# Helix, strands and loops: a minibinder on a caspase-family p20 domain

The target is a caspase family p20 domain-containing protein from Gammaproteobacteria.

Target sequence: MKPFTSPSTAYGTMAQLALVIGNSKYEYRPLRNPTNDAKMMANVLKQKGFDVILKTDINYGEMKRIIRQFGQRLAASKGVGLFYFAGHGVQIKKNNYLIPINNDHISDEIDVQNGAIDVDEIVQRMEQANNGFLNIVILDACRDNPIHLG

Starting binder sequence: QGWVLFNVPIEDNDDEAEAEDEDDDEVEVTIEVESTASPAVLAASLAFLLSILSDFLSPRRAFRRAQRRQ

The predicted pose of the binder on its target:
């Protein structure tokens, strides 16, 4: 006689929203795989029941806009929020930055701080929007430094 | 109050074989887990995250191997 297994998972009953970004086509030091990785992650997340926003090869303005829209949707639905980024990343002291497409004007740390996306800002937006619920941030950032610091 | 930061590990250390005459800096990924969640929430969150990563990393590894074969 087989025991009856009762599959109940708490996370399957909550809203599940994801923002997935993969940047490959950098003018300086392009990458091969981030867009492929982003597409694979998006497919996995859809299979897990996430509503997925997938963007590839987006610039600074597009990244800021979609992150804002993601936060707004999280605030409306409250549940599991997930952010995934594949592309170039830079760490300045203890802060991680995500490099947008059209990175040809980023040549030093001040340019990074003004022209790249601060991961702490992403975390803070998700926390403010989705307080008391689960937020996940996955950084698949290549540390092949795309800028020269003089 | 529960969140997890996770750097996806780069398992392929042969990306340098695709670089031509450019500067071949080492590619290195560290795994960092940061959470202020309660123990029960953290355990459930980690199990969920591990399920996602397991379903992601296996096909990514297979794709990367096929890509090198090409």
């Amino acid at each position: 006689m087989k025991p009856f297994t009762s599959p109940s998972t708490a996370y399957g009953t909550m809203a599940q929203l994801a923002l997935v970004i993969g940047n490959s086509k950098y003018e300086y030091r392009p990458l091969r795989n981030p867009t492929n990785d982003a597409k694979m992650m998006a497919n996995v997340l859809k299979q897990k029941g996430f509503d997925v926003i997938l963007k590839t090869d987006i610039n600074y303005g597009e990244m800021k806009r979609i992150i804002r829209q993601f936060g707004q949707r999280l605030a409306a639905s409250k549940g599991v929020g997930l952010f995934y980024f594949a592309g170039h990343g830079v760490q300045i002291k203890k802060n991680n930055y995500l490099i947008p497409i059209n990175n040809d004007h980023i040549s030093d740390e001040i340019d990074v701080q003004n022209g790249a996306i601060d991961v702490d800002e992403i975390v803070q937006r998700m926390e403010q929007a989705n307080n008391g619920f689960l937020n996940i941030v996955i950084l698949d950032a290549c540390r092949d430094n795309p800028i020269h610091l003089g | 109050q529960g969140w997890v930061l996770f750097n996806v590990p780069i398992e392929d250390n042969d990306d340098e074989a695709e670089a031509e005459d450019e500067d071949d800096d080492e590619v290195e990924v560290t795994i960092e887990v940061e959470s202020t969640a309660s123990p029960a929430v953290l355990a459930a969150s980690l199990a969920f995250l591990l399920s996602i990563l397991s379903d992601f990393l296996s096909p990514r590894r297979a794709f990367r191997r096929a890509q090198r074969r090409q």

Every structure and every binding outcome described here was generated by a structure prediction model; none was measured in the laboratory.

## The aromatic stretch of helix 1

Trial 1 took the starting design as the running best and made two swaps on the binder's helix 1. With p.Leu53Ile + p.Phe56Val in place, the binder was predicted to underperform the running best by a wide margin. Before the swaps, the binder's Phe56 lay against Asp37, Met40, Met41 and Tyr84 of the target, while Leu53 made only slight contact with the target's Ile138. Afterwards the model gave no placement reliable enough to read contacts from. Valine is smaller than phenylalanine and has no ring, so it probably filled the space beside the methionines less well, though the two swaps cannot be separated. The running best was unchanged.

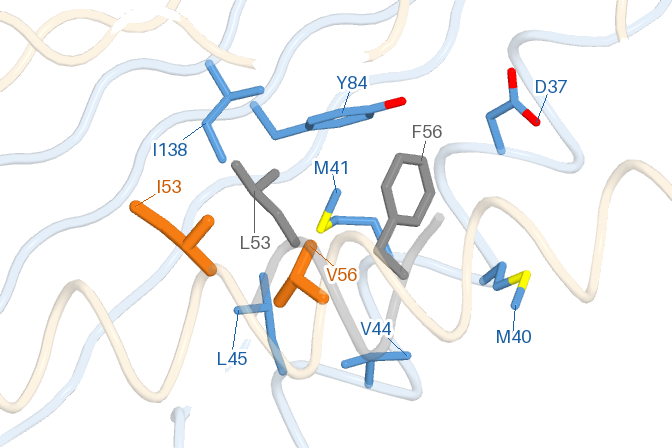
Binder swaps p.Leu53Ile + p.Phe56Val, with the old side chains in gray, the new ones in orange, and target residues Asp37, Met40, Met41, Val44, Leu45, Tyr84 and Ile138 in blue. Throughout, dashed lines are the polar contacts of just the one model drawn; the text counts only contacts that most of the models share.

Trial 2: p.Glu28Asp + p.Phe56Tyr + p.Phe63Trp, binder against the target: a predicted regression from the running best. Residue 28 is on the binder's strand 2 and had no lasting contact with the target at this stage. Phe56 held the contacts already described, and Phe63, further along helix 1, sat against the target's Asn36 and Met40. The new pose was again too uncertain to interpret. Tyrosine keeps the ring but adds a polar hydroxyl, which may have been unwelcome among the methionines; the larger tryptophan at 63 could equally have contributed. None of the three swaps was kept.

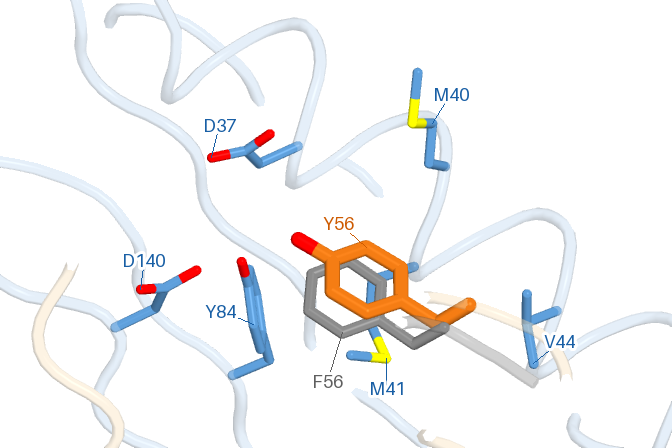
Close-up of p.Phe56Tyr on the binder, with target residues Asp37, Met40, Met41, Val44, Tyr84 and Asp140.

## The loop after strand 2 and the middle of helix 1

Trial 3 was a single swap in the loop that follows strand 2. The model's verdict on p.Glu34Pro was that it made the binder bind the target better. Glu34 had no lasting partner on the target, whereas Pro34 rested against the target's Gly132 and Phe133. The whole pose moved as well. The binder's strand 2 gained backbone hydrogen bonds, from Glu28 to the target's Leu139 and from Thr30 to Val137, and Val29 came up against Ile138. Strand 1 gave up backbone hydrogen bonds from Gly2 and Val4 to Asn135, along with Trp3's contact with Val123. A likely reason for the gain is that an uncharged, nonpolar side chain suits the neighborhood of Phe133 better than a charged one. Pro34 was carried forward.

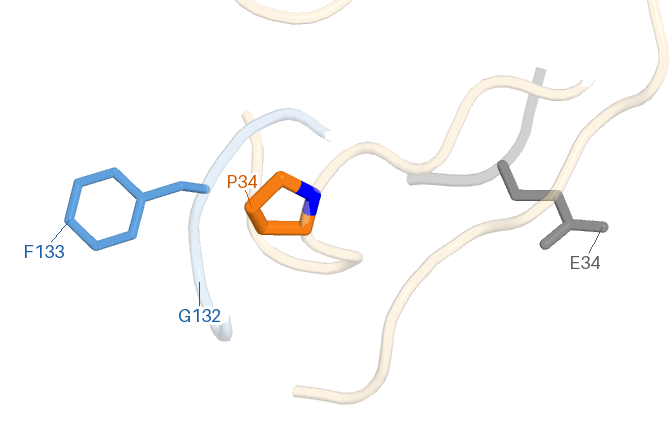
Close-up of p.Glu34Pro, with the old binder laid onto the new pose and target residues Gly132 and Phe133 shown.

Trial 4 paired a loop residue with one in the middle of helix 1. Probably, by the model's estimate, p.Asp23Arg + p.Leu49Phe left the binder binding the target just as tightly. Residue 23 had no lasting contact with the target as either aspartate or arginine. At 49, leucine had only grazed the target's Ile136, while phenylalanine lay against both Ile136 and Ile138. Against that, the binder's Ile31 lost its contact with Leu134. The gain and the loss may have offset each other. The running best kept Asp23 and Leu49.

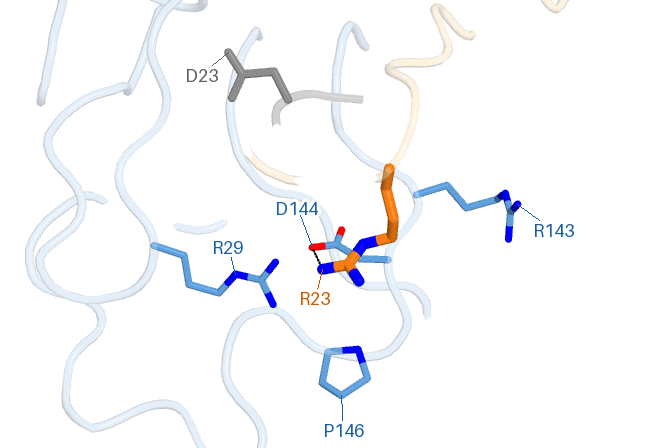
Close-up of p.Asp23Arg, with the old binder laid onto the new pose and target residues Arg29, Arg143, Asp144 and Pro146 shown.

Trial 5 returned to position 49 with a different side chain and added a swap near the start of helix 1. With p.Val41Thr + p.Leu49His in place, the binder was predicted to underperform the running best badly. Thr41 made only glancing contact with the target's Tyr11, where Val41 had made none that lasted. His49 reached the target's Leu134 and Ile136, yet Ile31 came away from Leu134 and Pro34 from Phe133. Histidine is polar, so it was probably a poor match for this greasy patch, where phenylalanine had been tolerated. The threonine swap came along with it, so the blame cannot be assigned. Neither swap was kept.

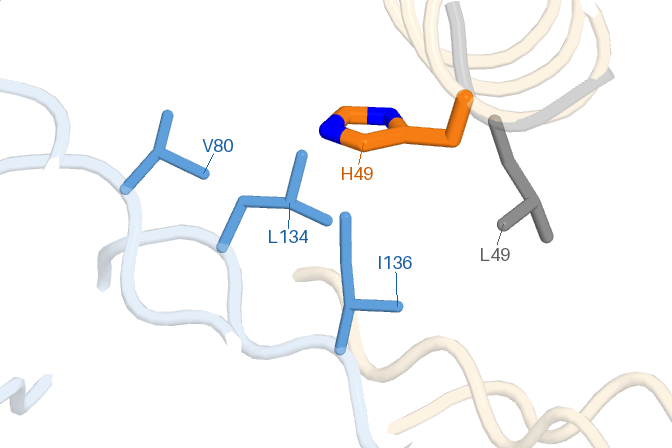
Close-up of p.Leu49His on the binder, with target residues Val80, Leu134 and Ile136.

## The two strands, with Phe56 again

Trial 6: p.Glu28Trp + p.Phe56Arg, binder against the target: a large predicted regression from the running best. In the pose adopted since Pro34 arrived, the binder's Glu28 made a salt bridge with the target's Arg143 as well as its backbone hydrogen bond with Leu139. Phe56 still lay among Asp37, Met40, Met41 and Tyr84. With both replaced, the model offered no trustworthy pose. Tryptophan cannot supply the negative charge that pairs with Arg143, and arginine puts a charge beside two methionines; either could plausibly account for the drop. The running best stood.

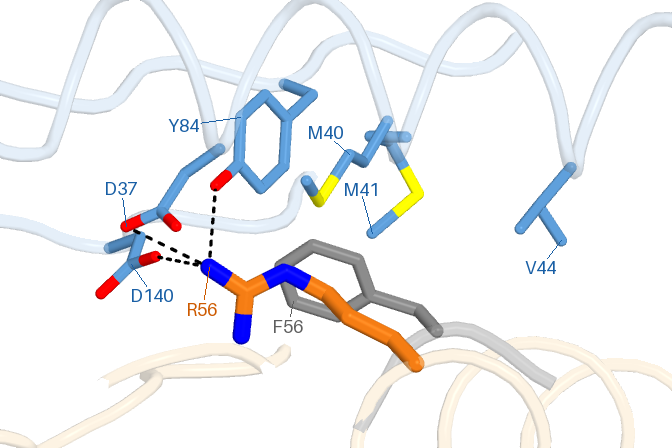
Close-up of p.Phe56Arg on the binder, with target residues Asp37, Met40, Met41, Val44, Tyr84 and Asp140.

Trial 7 moved to strand 1 and the loop behind it. The prediction for p.Trp3Arg + p.Asn13Glu was that the binder would bind the target no differently. Trp3 had rested against the target's Glu127, Asn131, Gly132, Phe133 and Asn135. Arg3 gave up that broad contact for a salt bridge with Glu127. Residue 13 had no lasting contact before or after. The new charge pair perhaps made up for the lost surface. Trp3 and Asn13 stayed in the running best.

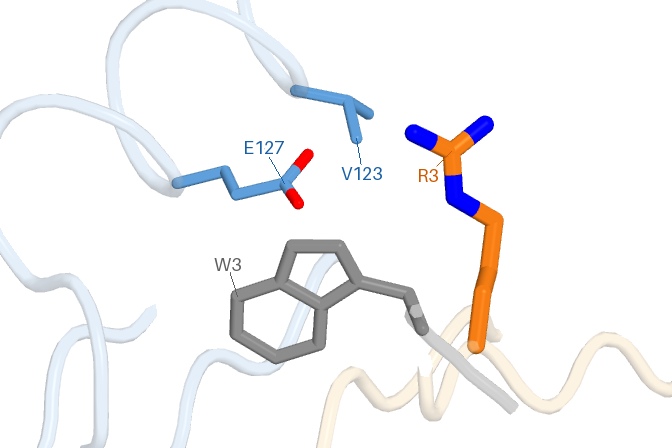
Close-up of p.Trp3Arg, with the old binder laid onto the new pose and target residues Val123 and Glu127 shown.

Trial 8 revisited position 3 and changed a residue on strand 2. Probably, on the model's reckoning, p.Trp3Glu + p.Thr30Ile left the binder binding the target more tightly. Glu3 lost tryptophan's contacts and sat near the target's Glu127, a pairing of like charges that would normally be unfavorable. Ile30 kept the backbone hydrogen bond with the target's Val137. Elsewhere, the binder's Leu49 settled against Ile136 while Ile31 left it. These contacts do not explain the gain, and the two swaps were never tested apart. Both were carried forward.

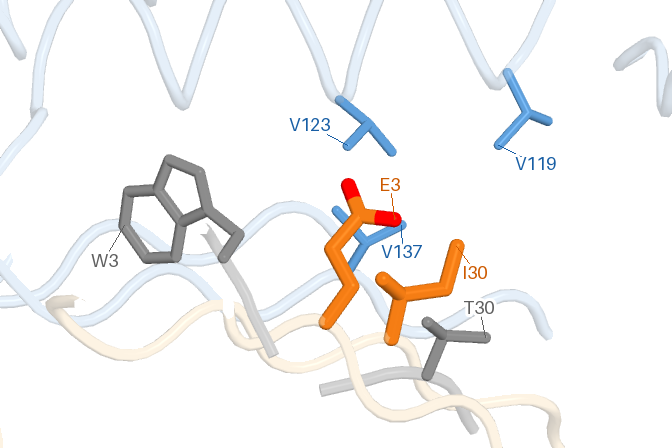
Close-up of p.Trp3Glu + p.Thr30Ile, with the old binder laid onto the new pose and target residues Val119, Val123 and Val137 shown.

Trial 9 changed strand 2 and helix 1 together. With p.Glu28Phe + p.Ser45Leu + p.Phe56Leu in place, the binder was predicted to fall far short of the running best. The residues replaced were Glu28, with its salt bridge to the target's Arg143; Ser45, which sat against Leu134; and Phe56, in its usual place by the methionines. No dependable pose came back. Phenylalanine at 28 removes the charge that met Arg143, and leucine at 56 removes the ring, so both are reasonable suspects. All three swaps were dropped.

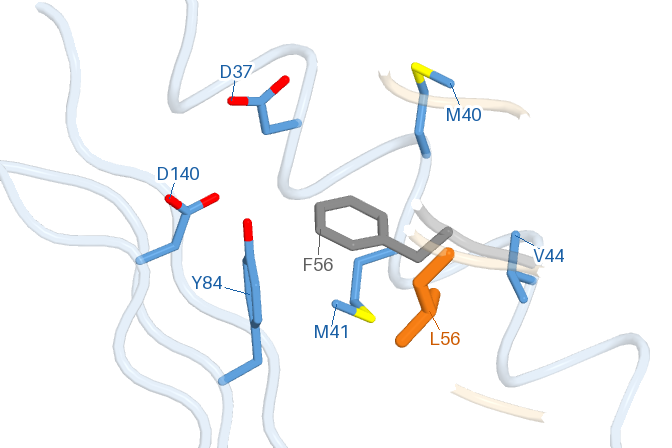
Close-up of p.Phe56Leu on the binder, with target residues Asp37, Met40, Met41, Val44, Tyr84 and Asp140.

## Strand 2 beside Glu127 and the far end of helix 1

Trial 10: p.Glu32Gln + p.Phe63Leu, binder against the target: a predicted improvement on the running best. On strand 2, the binder's Glu32 had hydrogen bonds with the target's Asn135 but also sat close to Glu127, another negative charge. Gln32 kept the hydrogen bonds and rested against Glu127 without a charge of its own. Leu63 held the same neighbors as Phe63, Asn36 and Met40, and Arg64 gained contact with Asn33. Relief of the charge repulsion at 32 is the likeliest reason, although Leu63 may have helped. Both swaps joined the running best.

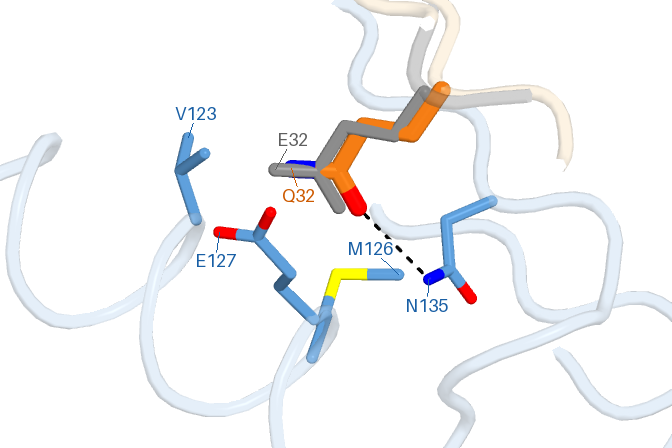
Close-up of p.Glu32Gln on the binder, with target residues Val123, Met126, Glu127 and Asn135.

Trial 11 was a single swap on helix 1. The model judged that p.Arg60Glu made the binder bind the target much worse. Arg60 had formed salt bridges with the target's Asp37 and Asp140; Glu60 had no lasting contact at all. Its neighbors suffered too, with Leu63 leaving Asn36 and Met40, and Arg64 leaving Asn33. Reversing the charge in front of two aspartates most likely turned attraction into repulsion. Arg60 was retained.

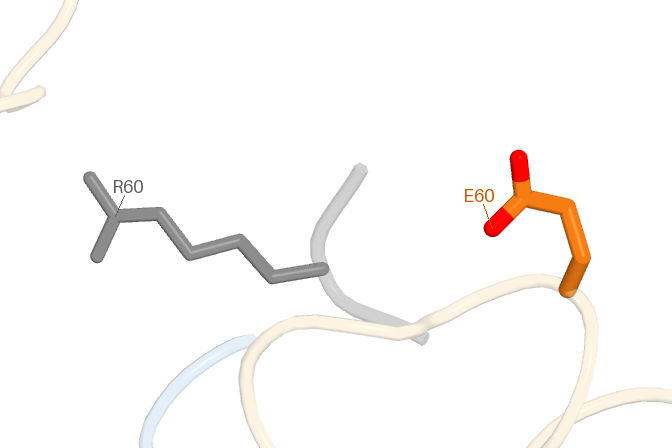
Close-up of p.Arg60Glu, with the old binder laid onto the new pose and no target residue close enough to be drawn.

Trial 12 combined a loop swap with two at the end of helix 1. Probably, the model indicated, p.Asp21Ile + p.Arg64Ser + p.Gln67Leu left the binder binding the target far less tightly. Asp21 had been near the target's Asp144, a like charge. Arg64 had formed a salt bridge with Asp37 and touched Asn33, and Gln67 had lain against Arg32 with a hydrogen bond to Asn33. None of the replacements made lasting contact, and Leu63 lost Asn36 and Met40. Serine and leucine cannot replace the charge of Arg64 or the amide of Gln67, which probably mattered more than removing Asp21. The running best was not altered.

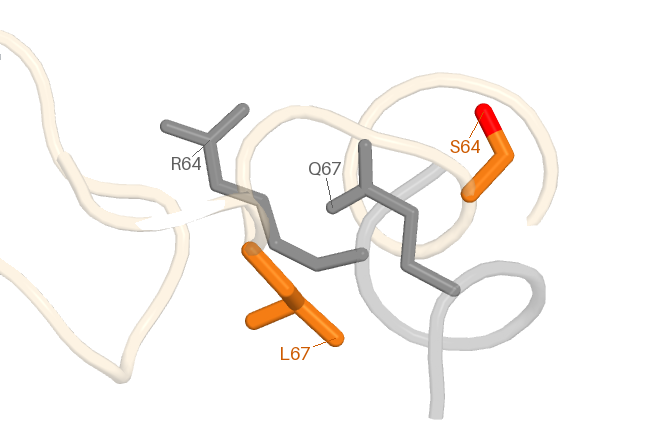
Close-up of p.Arg64Ser + p.Gln67Leu, with the old binder laid onto the new pose and no target residue close enough to be drawn.

Trial 13 went back to strand 2, with one further swap on helix 1. With p.Ile30Arg + p.Gln32Pro + p.Ala44Arg in place, the binder was predicted to underperform the running best. Arg30 kept the backbone hydrogen bond with the target's Val137 and added a salt bridge with Asp120 and contact with Val119. Pro32 touched Val123, Glu127 and Asn135 but lost the hydrogen bonds with Asn135. Residue 44 had no lasting contact either way. Ile31 and Pro34 also lost their contacts with Leu134 and Phe133. Proline's nonpolar side chain cannot stand in for glutamine's amide, and that may have outweighed the new salt bridge. None of the swaps was kept.

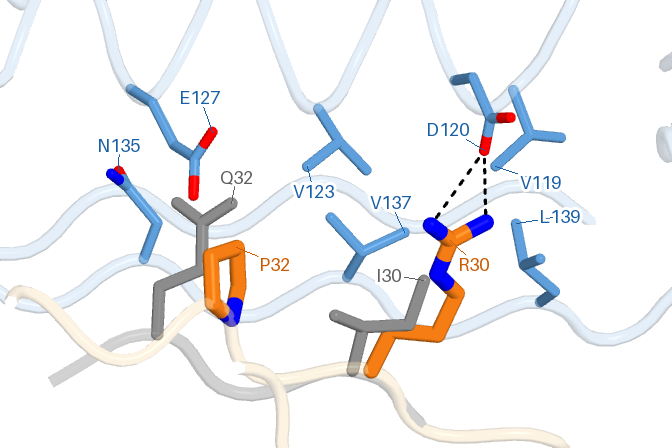
Close-up of p.Ile30Arg + p.Gln32Pro on the binder, with target residues Val119, Asp120, Val123, Glu127, Asn135, Val137 and Leu139.

Trial 14: p.Glu28Asn + p.Arg60Gly + p.Leu63Phe, binder against the target: a large predicted regression from the running best. Asn28 kept the backbone hydrogen bond with the target's Leu139 but lost the salt bridge with Arg143. Gly60 left Asp37 and Asp140 without their partner. Phe63 still met Met40 but no longer Asn36, and Gln67 lost its contacts with Arg32 and Asn33. The loss of charged partners at 28 and 60 probably did much of the damage, in proportions the trial cannot reveal. The running best remained in force.

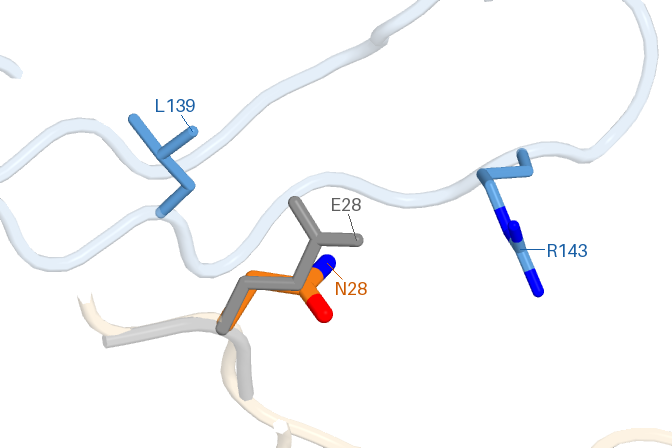
Close-up of p.Glu28Asn on the binder, with target residues Leu139 and Arg143.

## Strand edges and neighboring loops

Trial 15 made two conservative swaps. The forecast for p.Glu22Asp + p.Val27Leu was that the binder would bind the target no differently. In the loop before strand 2, Glu22 had only brushed the target's Asn33, and Asp22 did not hold even that. On strand 2, Val27 and Leu27 both rested against Asp140. With charge kept at 22 and a nonpolar side chain kept at 27, little change is unsurprising. Glu22 and Val27 were left in place.

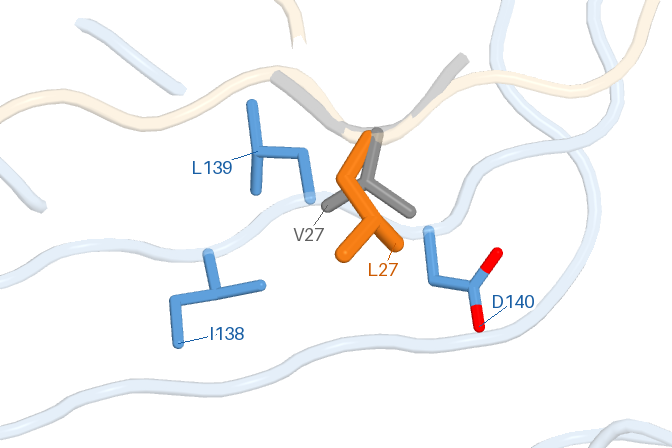
Close-up of p.Val27Leu on the binder, with target residues Ile138, Leu139 and Asp140.

Trial 16 touched both strands and helix 1. Probably, as the model saw it, p.Leu5Arg + p.Ile31Leu + p.Ser45Ile left the binder binding the target more tightly. By this stage Leu5 had no lasting contact, and Arg5 formed a salt bridge with the target's Asp120. Leu31 lay against Ile136 as well as Leu134. Ile45 kept Ser45's contact with Leu134 but gave up a hydrogen bond to Tyr11. Ile30 also gained contact with Val123, and Pro59 with Met40. The new charge pair and the extra nonpolar contact may both have helped, but the trial does not separate them. All three swaps were carried forward.

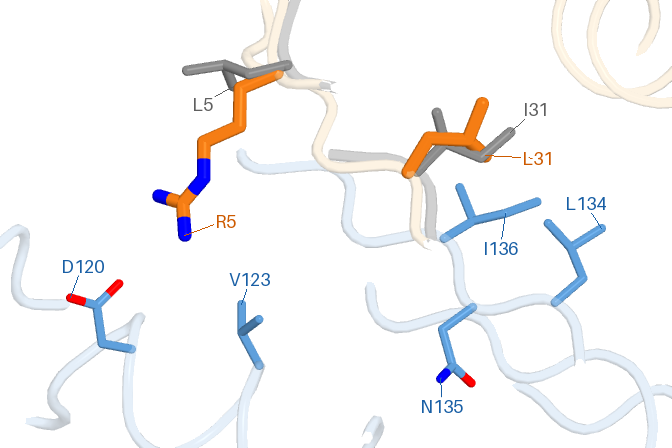
Close-up of p.Leu5Arg + p.Ile31Leu on the binder, with target residues Asp120, Val123, Leu134, Asn135 and Ile136.

Trial 17 revisited the loop at 34 and helix 1 at 60. With p.Pro34Ser + p.Arg60Lys in place, the binder was predicted to underperform the running best. Ser34 kept only faint contact with the target's Gly132 and Phe133. Lys60 preserved the salt bridges with Asp37 and Asp140, but nearby Arg64 lost both its salt bridge with Asp37 and its contact with Asn33. Serine is smaller and more polar than proline, which may explain part of the loss. Pro34 and Arg60 stayed.

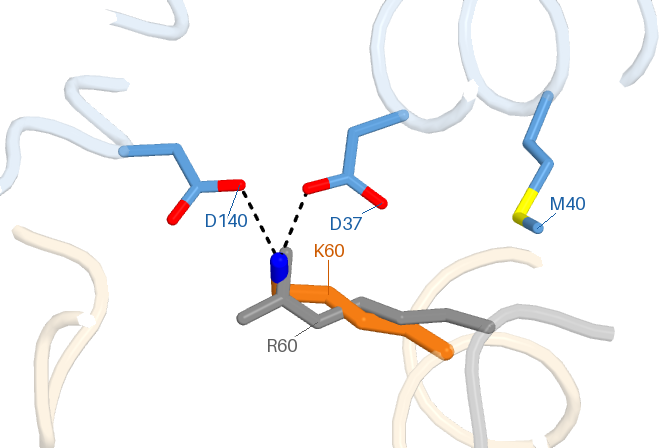
Close-up of p.Arg60Lys on the binder, with target residues Asp37, Met40 and Asp140.

Trial 18: p.Glu26Tyr, binder against the target: no predicted change from the running best. Glu26, on strand 2, had made only marginal contact with the target's Leu139 and Asp140, and Tyr26 made none that lasted. A side chain doing so little at the interface could probably be exchanged at little cost. Glu26 was kept.

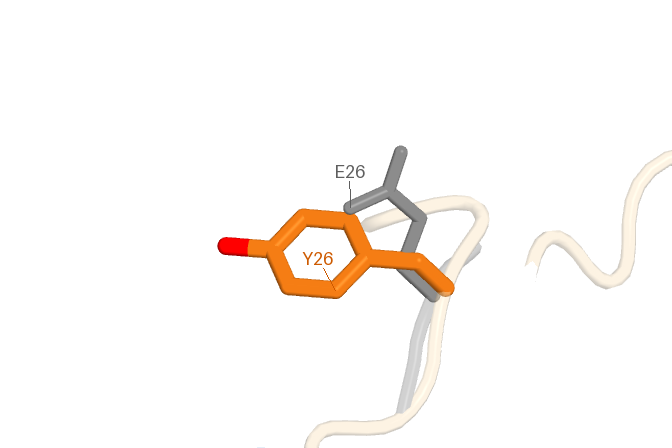
Close-up of p.Glu26Tyr on the binder, with no target residue close enough to be drawn.

The overall best was therefore the design from trial 16, which was predicted to bind far better than the starting binder. It carries p.Trp3Glu + p.Leu5Arg + p.Thr30Ile + p.Ile31Leu + p.Glu32Gln + p.Glu34Pro + p.Ser45Ile + p.Phe63Leu.

Final binder sequence: QGEVRFNVPIEDNDDEAEAEDEDDDEVEVILQVPSTASPAVLAAILAFLLSILSDFLSPRRALRRAQRRQ

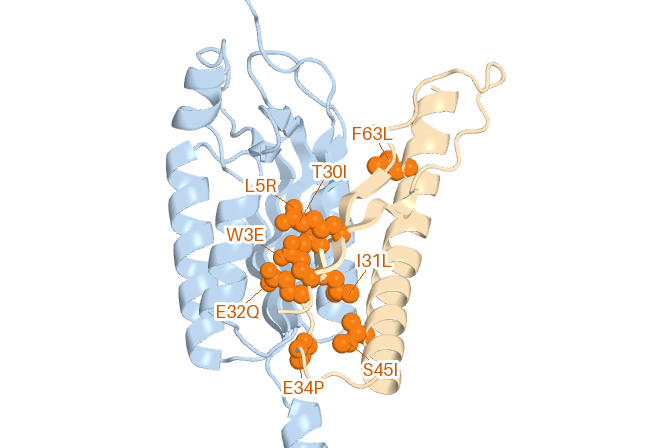
The whole final complex, with the target in pale blue, the binder in pale orange, and the side chains that differ from the start as orange spheres.

## What this target wants from a binder

On helix 1, the predictions favor phenylalanine at 56, facing the target's Met40, Met41 and Tyr84. Valine, tyrosine, arginine and leucine all fared worse there, though always alongside other swaps. They also favor arginine at 60, facing Asp37 and Asp140. Glutamate alone was heavily penalized; glycine and lysine also did worse, but in company. Arg64 and Gln67 appear to support this corner through Asp37, Arg32 and Asn33, on the evidence of one combined trial. Leucine at 63 came with a gain.

On strand 2, glutamate at 28 looks worth keeping for Arg143, since every replacement came with a loss, never in isolation. Nonpolar residues at 30 and 31 suit the stretch running through Val123, Leu134, Ile136 and Val137. Position 32, between Glu127 and Asn135, seems to want a neutral side chain that can hydrogen bond, such as glutamine. Proline at 34, beside Phe133, has the clearest support, because it improved the prediction by itself.

On strand 1, arginine at 5 can pair with Asp120, though its gain was shared with Leu31 and Ile45. Position 3 gives no clear charge rule: arginine made no difference, while glutamate came with an unexplained gain.

The predictions advise against negative charge facing Asp37 and Asp140, loss of the ring at 56, and probably polar histidine at 49, near Leu134 and Ile136. Position 26 tolerated change by itself, and 13, 22, 23 and 27 did so in pairs, which makes them the freer places to vary.